Designing a minibinder against a MepB domain protein

A leucine on one of the target's helices is the landmark of this site, with a small alanine one turn along and charged residues on either side. The target is a MepB domain-containing protein from Actinomycetes, and the binder was a 64-residue minibinder. All structures and changes in binding described here were predicted, not measured.

Target sequence: MPAKPGDPPAPVHDDLLAAKALLYGPLGLTCSQPVPEAESAEYGAHSFTLDGLAVRFRVAKTTPTKVGQFVTVWQRSEAGPIRPFDDGDPVDLFVVSSRDGAHFGQFVFPRDVLRERGIVSKGGVGGKRAFRVYPPWVTTASRQAERTQGWQVDWFLSVPEVGVLDVERARKLYHP

Starting binder: NKEERIKKKLAKRIRIILRLAAAFSGASGGLNINFDDYTIDQLKRLLRIAIRRLESAIEFYRKQ

Computed backbone of the complex, before any changes:
């Protein structure tokens, strides 16, 4: 159910708090105050900027019967129905947070990558309202999932519980 | 004021814990985190996150 004006805003998700403190801050990225997206609060949805780039943030969910994690990536159209994000929308990065026990990290997908993969629509055509992500720790069970994981991991940043953050990779992914 | 004193105490504890976690995991360098825009609730939640990281780092160290 979407939140109404006047409802208290959804709390910032713990994974976003962790990312701000452990990733964005130490990297020196300027992060604006996250604005909750009430209709997708179930997926920790927030809008903010990182070094001036427009970010749409989500937290993926593990589901009991399928490998990988599920995330919604839609918005409400002015006419009322939900729609995929479009390549004309003012979004630069789609950040999908992923966690499974001690495994933790973020997919940092440029808009154009998701457009090329059919998740973000082109000129209002195509796109998806949700998709699955396959973090590098997941063993895929089908050739389609394996191919999907193959391109997705190119955009994944591990935020390890123990060890050193790959700063060079992180800066490239959040380039600005 | 009382709210700012609470925030400062929480921020200090978080920094100490994250510094210790880095030491146990063999990481170096300081954490220069600005907590000014965090609420007390967010700082309490971040403290729990920091404690979990320290626990993980201690366990990693003990297995070396």
């Amino acid at each position: 159910m979407p939140a109404k004006p006047g409802d208290p805003p959804a709390p910032v998700h713990d994974d976003l708090l962790a990312a701000k403190a452990l990733l964005y801050g130490p990297l020196g990225l300027t992060c604006s105050q996250p604005v909750p997206e009430a209709e997708s609060a179930e997926y920790g949805a927030h809008s903010f900027t990182l070094d001036g780039l427009a970010v749409r943030f989500r937290v993926a969910k593990t589901t009991p019967t399928k490998v990988g994690q599920f995330v919604t990536v839609w918005q409400r159209s002015e006419a009322g129905p939900i729609r995929p994000f479009d390549d004309g929308d003012p979004v630069d990065l789609f950040v999908v947070s992923s966690r499974d026990g001690a495994h933790f990290g973020q997919f940092v997908f440029p808009r154009d990558v998701l457009r090329e993969r059919g998740i973000v629509s082109k000129g209002g055509v195509g796109g998806k309202r949700a998709f699955r992500v396959y973090p590098p720790w997941v063993t895929t069970a089908s050739r389609q999932a394996e191919r999907t994981q193959g391109w997705q991991v190119d955009w994944f940043l591990s935020v390890p519980e123990v060890g050193v953050l790959d700063v060079e990779r992180a800066r490239k992914l959040y380039h600005p | 004021n009382k709210e700012e004193r609470i925030k400062k105490k929480l921020a200090k504890r978080i920094r100490i814990i994250l510094r210790l976690a880095a030491a146990f995991s063999g990481a170096s360098g300081g954490l220069n985190i600005n907590f000014d825009d965090y609420t007390i609730d967010q700082l309490k939640r971040l403290l729990r996150i920091a404690i979990r990281r320290l626990e993980s780092a201690i366990e990693f160290y003990r297995k070396q």

The starting design, which served as the first lead, placed its second helix and the preceding loop against target L17 and A21, and also reached the target loop around E161 and V162. Every swap was made in the binder.

Trial 1. Y38M+R53Y replaced a loop tyrosine lying against target L17 and K20, and a second-helix arginine that touched target L22 and E161 and hydrogen-bonded to the P160 backbone. Predicted binding was far weaker. The model could not place the binder reliably. Losing the ring at 38 or adding one at 53 may have spoiled the fit.

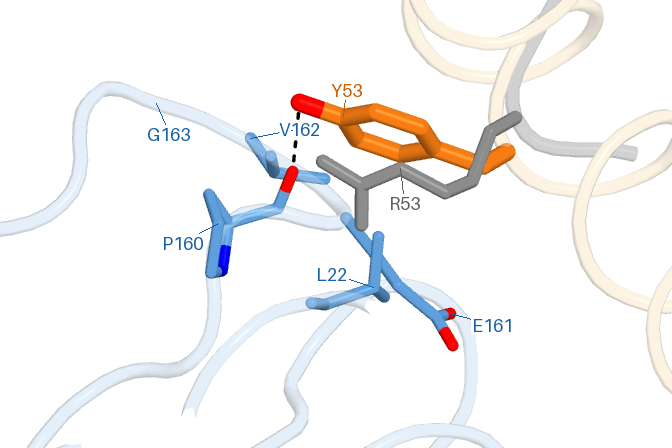
R53Y near target L22, P160 and E161, with the old side chain gray, the new one orange and target residues blue. Each close-up shows one of several predicted models, with close polar atoms joined by dashes; the description keeps to bonds found in a majority of the models.

Trial 2. I49L+R53L changed that arginine again, along with a second-helix isoleucine resting on target D14 and A18. Computed binding went down sharply, and no dependable arrangement emerged. Leucine branches farther from the backbone than isoleucine, so shape may have mattered.

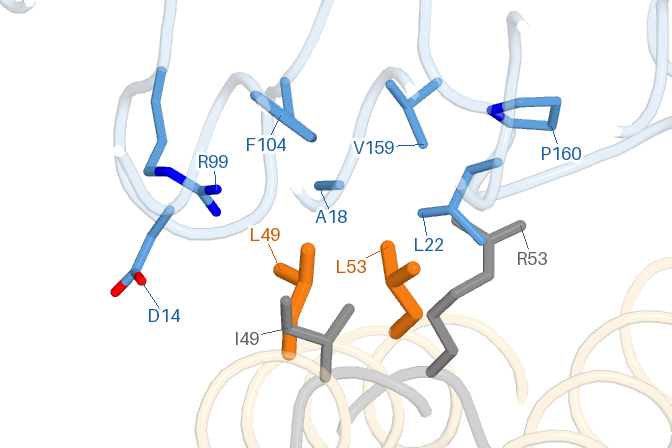
R53L and I49L with target D14, A18, L22 and P160.

Trial 3. Y38W+L46I altered the tyrosine on target L17 and K20 and a second-helix leucine on target A21. The pair was predicted to destabilize the complex greatly. The binder shifted: W38 met target L17 and A21, I46 met A18 and A21, and binder D37 lost its salt bridge to target K20. The larger ring or the new branching probably forced the move.

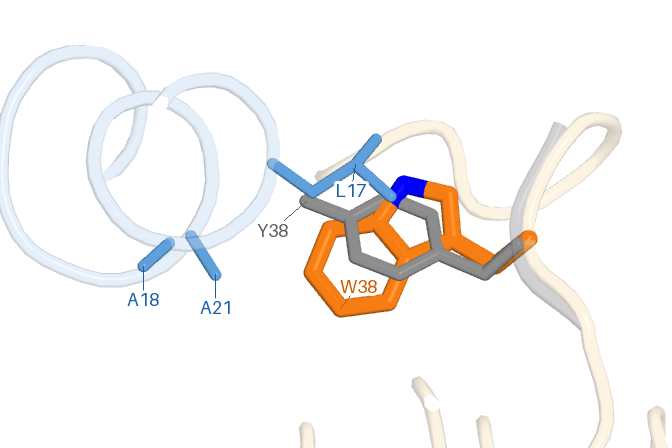
Y38W with target L17, A18 and A21, the old binder overlaid on the new pose.

Trial 4. Q42R+F60Y swapped two second-helix residues, which had touched target L17 and V162 respectively. The variant was predicted to bind much more weakly. Its position was too uncertain for contacts to explain why.

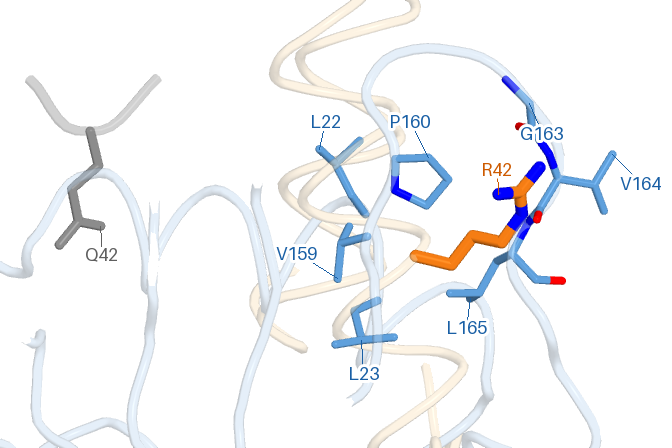
Q42R near target L22, L23 and V159, the variant overlaid on the earlier pose.

Trial 5. D37E+R45F involved the loop aspartate paired with target K20 and a second-helix arginine that bonded to the target V12 backbone, formed a salt bridge with D14 and lay along L17. Predicted binding was much weaker, with no trustworthy pose. Phenylalanine cannot supply those polar bonds, a plausible cause.

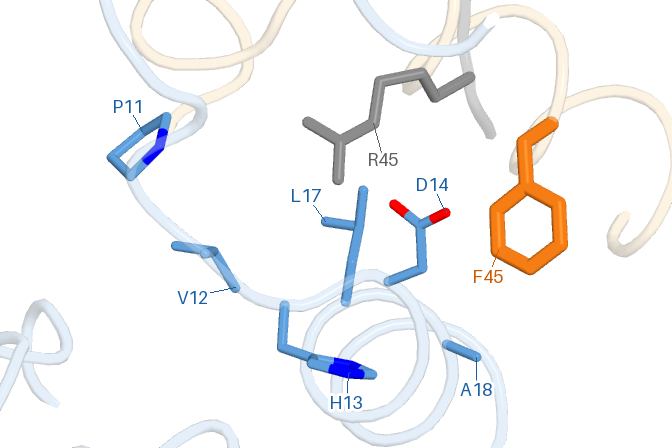
R45F beside target V12, D14 and L17.

Trial 6. Q42D+F60N put shorter polar residues at the positions touching target L17 and V162. Computed binding went down. Both new residues kept those partners, but binder R53 lost contact with target E161. Smaller polar groups probably covered the greasy side chains less well.

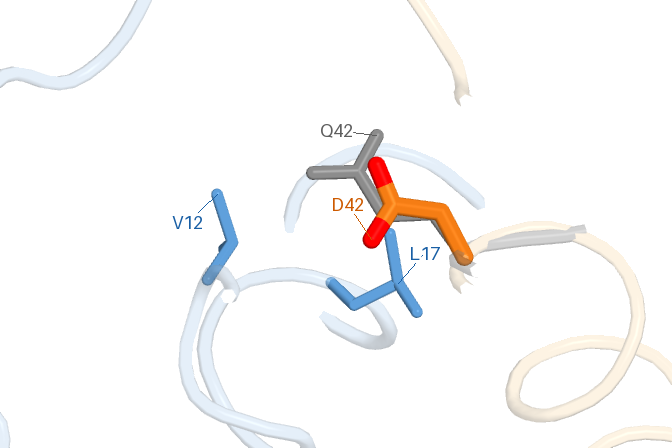
Q42D with target V12 and L17.

Trial 7. S25I+Y38K changed a first-helix serine touching target V162 and the tyrosine on target L17 and K20. The swaps were predicted to weaken binding severely. No convincing pose was found, though a lysine in place of the ring might have been repelled by target K20.

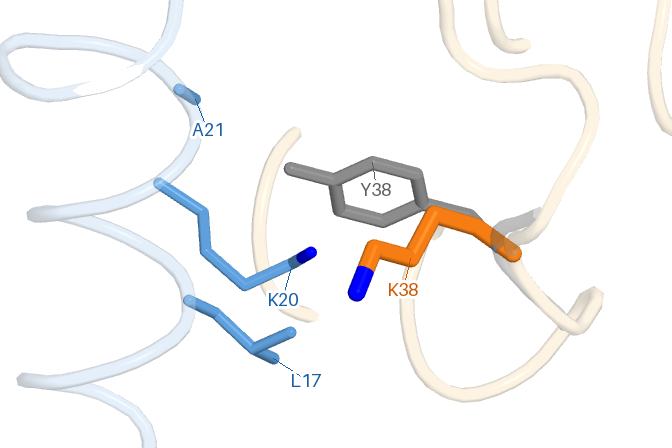
Y38K with target L17, K20 and A21, the variant overlaid on the earlier pose.

Trial 8. R45F+S56I replaced the arginine bonded to target V12 and D14, plus a second-helix serine against target E161. Computed binding fell steeply, leaving the placement unresolved. R45F had now fared badly in different pairings, which cast suspicion on it without isolating it.

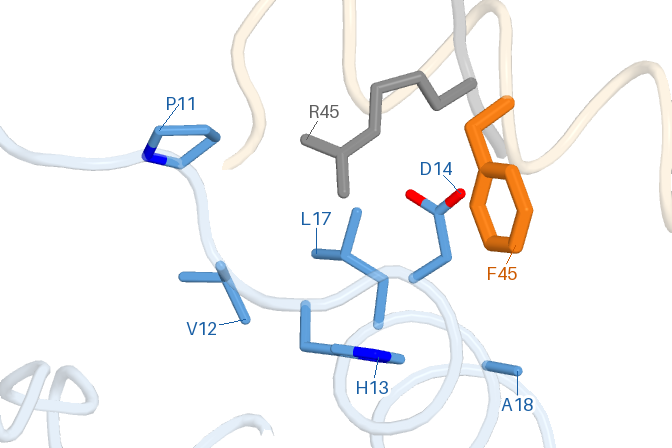
R45F facing target V12, H13, D14 and L17.

Trial 9. I33T+Y38F edited a loop isoleucine on target A21 and the tyrosine on target L17 and K20. Predicted binding was stronger, and this became the current lead. Binder T33 still touched A21 and added a hydrogen bond to its backbone, F38 kept the tyrosine's partners, and binder D37 gained a backbone hydrogen bond to target Q33. The added bonds, with the ring preserved, may explain the gain.

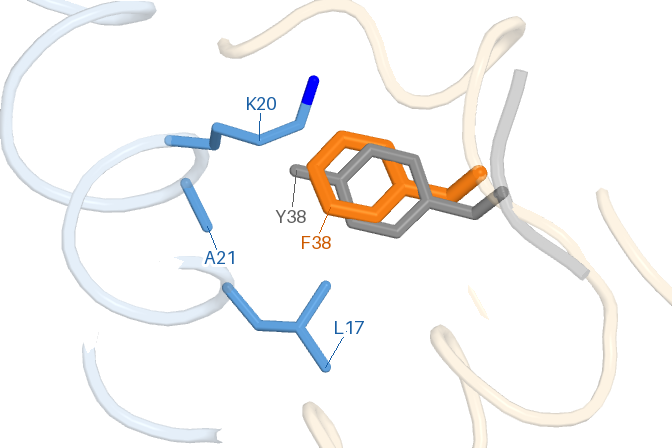
Y38F against target L17, K20 and A21.

Trial 10. T33R+F38Y replaced the threonine bonded to target A21 and restored the hydroxyl to the ring on target L17 and K20. The design was predicted to bind far more weakly than the current lead. Binder R33 kept the backbone bond but lay against target P26, and Y38 kept the ring's partners. Binder L18 and L46 lost target L22 and L17 respectively. The long arginine may have unsettled the packing.

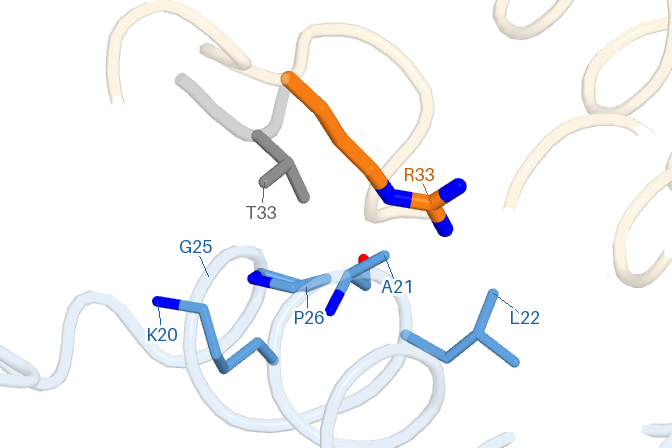
T33R near target A21, G25 and P26.

Trial 11. R45Q+R53I exchanged two arginines, one engaging target V12, D14 and L17, the other L22, P160 and E161. The change was predicted to stabilize the complex, making this the current lead. Q45 held the same partners, with a hydrogen bond to D14 in place of the salt bridge, while I53 touched only E161. Binder R52 gained a salt bridge to E161, F38 reached target A21 and I49 reached target L17, although binder L18 and L46 lost contacts. Shorter side chains perhaps let the helix settle better.

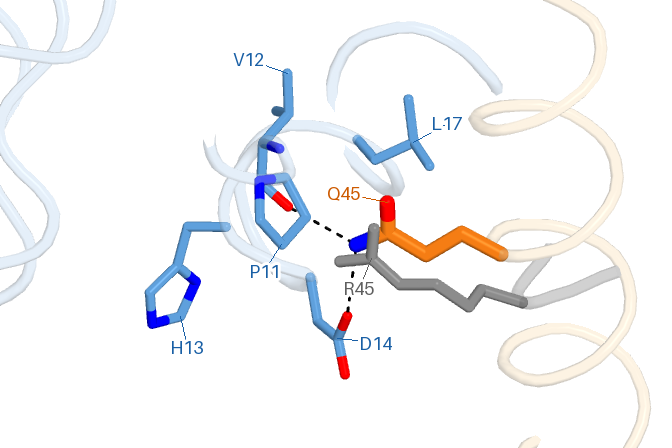
R45Q with target V12, D14 and L17.

Trial 12. T33V+Q45R+I53R removed the hydroxyl at target A21 and put arginines back for the glutamine at target V12, D14 and L17 and the isoleucine at E161. Computed binding went down. The arginines recovered their earlier contacts and binder I49 left target L17, while V33 touched target A21 and P26 without a hydrogen bond. A restored salt bridge evidently did not guarantee a better prediction.

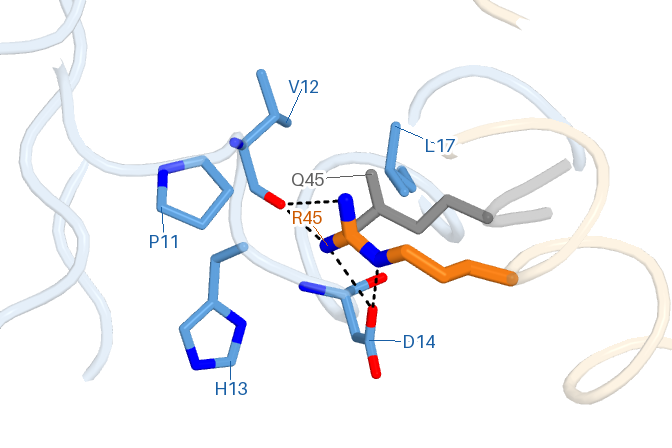
Q45R with target V12, D14 and L17.

Trial 13. Q42I+I49Y changed a glutamine that touched target L17 and hydrogen-bonded to target Q33, and the isoleucine on target D14 and L17. Predicted binding was far weaker. The model settled on no clear pose; tyrosine may have been too bulky, or the glutamine's polar tip may have been missed.

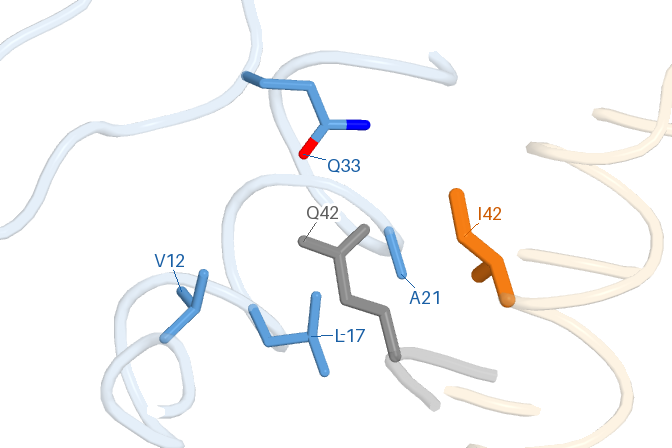
Q42I near target L17 and Q33, the variant overlaid on the earlier pose.

Trial 14. D37Y+Q45F put rings in place of the aspartate linked to target K20 and Q33 and the glutamine bonded to target V12 and D14. Computed binding dropped heavily, and the docking was uncertain. Once again, phenylalanine at 45 offered no side-chain hydrogen bonds.

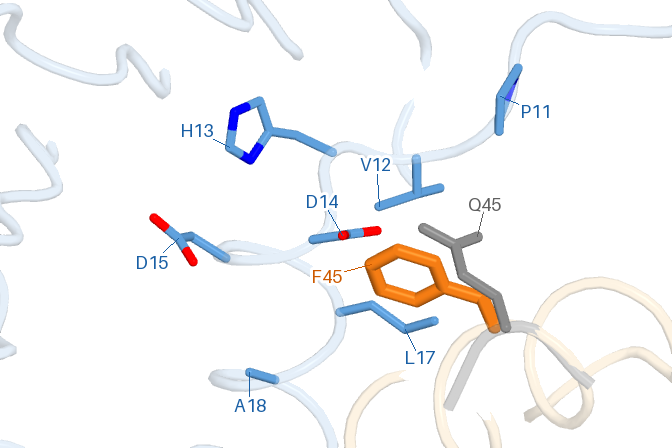
Q45F near target V12, D14 and L17, the variant overlaid on the earlier pose.

Trial 15. L18Y+Q42I+Q45H altered a first-helix leucine grazing target L22 and both glutamines along target L17, which also bonded to target Q33, V12 and D14. Together they were predicted to weaken binding greatly. With no reliable pose, the cause stayed unclear, though histidine may lack the reach and flexibility of glutamine or arginine.

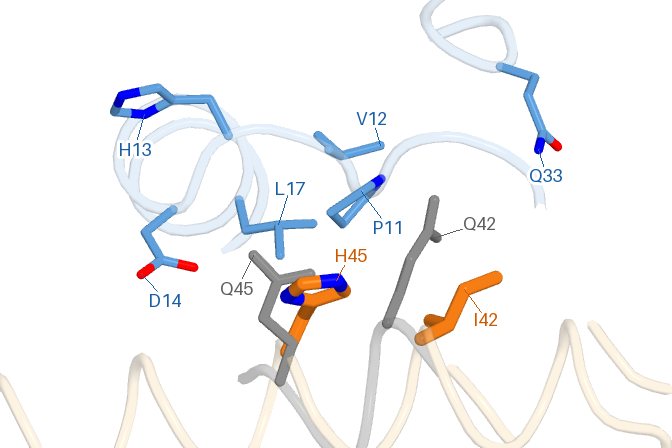
Q45H and Q42I with target V12, D14, L17 and Q33.

Trial 16. L18N+S25K+D37E changed the leucine grazing target L22, the serine on target V162 and the aspartate linked to target K20 and Q33. Computed binding went up, and the variant became the current lead. N18 only brushed target E161, K25 stayed on V162, and E37 had no persistent partner. Binder S28 gained a backbone-to-backbone hydrogen bond with target G163, and binder L31 met target A21 and L22, while binder T33 lost its hydrogen bond and I49 left target L17. The gain may have come indirectly, from the loop reseating.

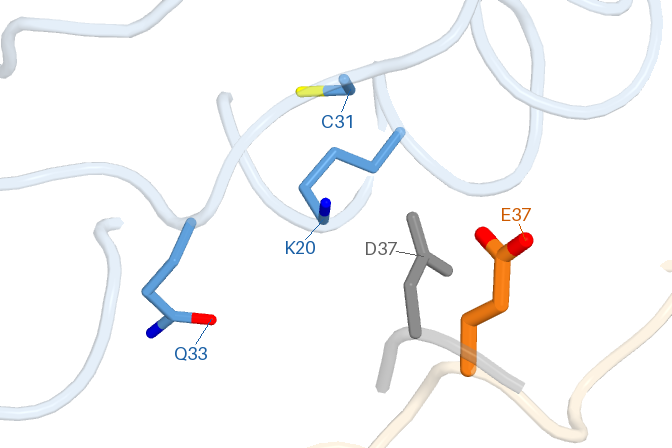
D37E near target K20, C31 and Q33.

That design was the best overall, carrying I33T+Y38F, R45Q+R53I and L18N+S25K+D37E. Its interface was modelled with confidence, and its predicted binding was far stronger than that of the start.

Final binder: NKEERIKKKLAKRIRIINRLAAAFKGASGGLNTNFDEFTIDQLKQLLRIAIRILESAIEFYRKQ

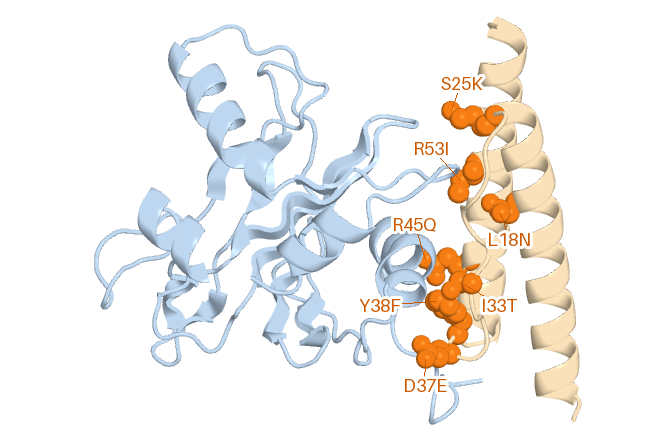
The final complex, target pale blue and binder pale orange, with side chains changed from the start as orange spheres.

Since swaps always came in groups, the preferences of single positions are inferences. The predictions favor covering target L17 and A21 with a phenyl ring at binder 38, leucines at 31 and 46, a small threonine at 33 and glutamine at 42. At binder 45 they favor a flexible hydrogen-bond donor, ideally glutamine, for target D14 and the V12 backbone, with isoleucine at 49 alongside. At the target's other loop, they favor binder R52 and I53 against E161, K25 against V162, and the S28 backbone paired with G163.

They argue against rings at binder 45 or 49, arginine at 33, and methionine, lysine or tryptophan at 38. Salt bridges to target D14 and K20 appeared dispensable, as the best predicted design had neither.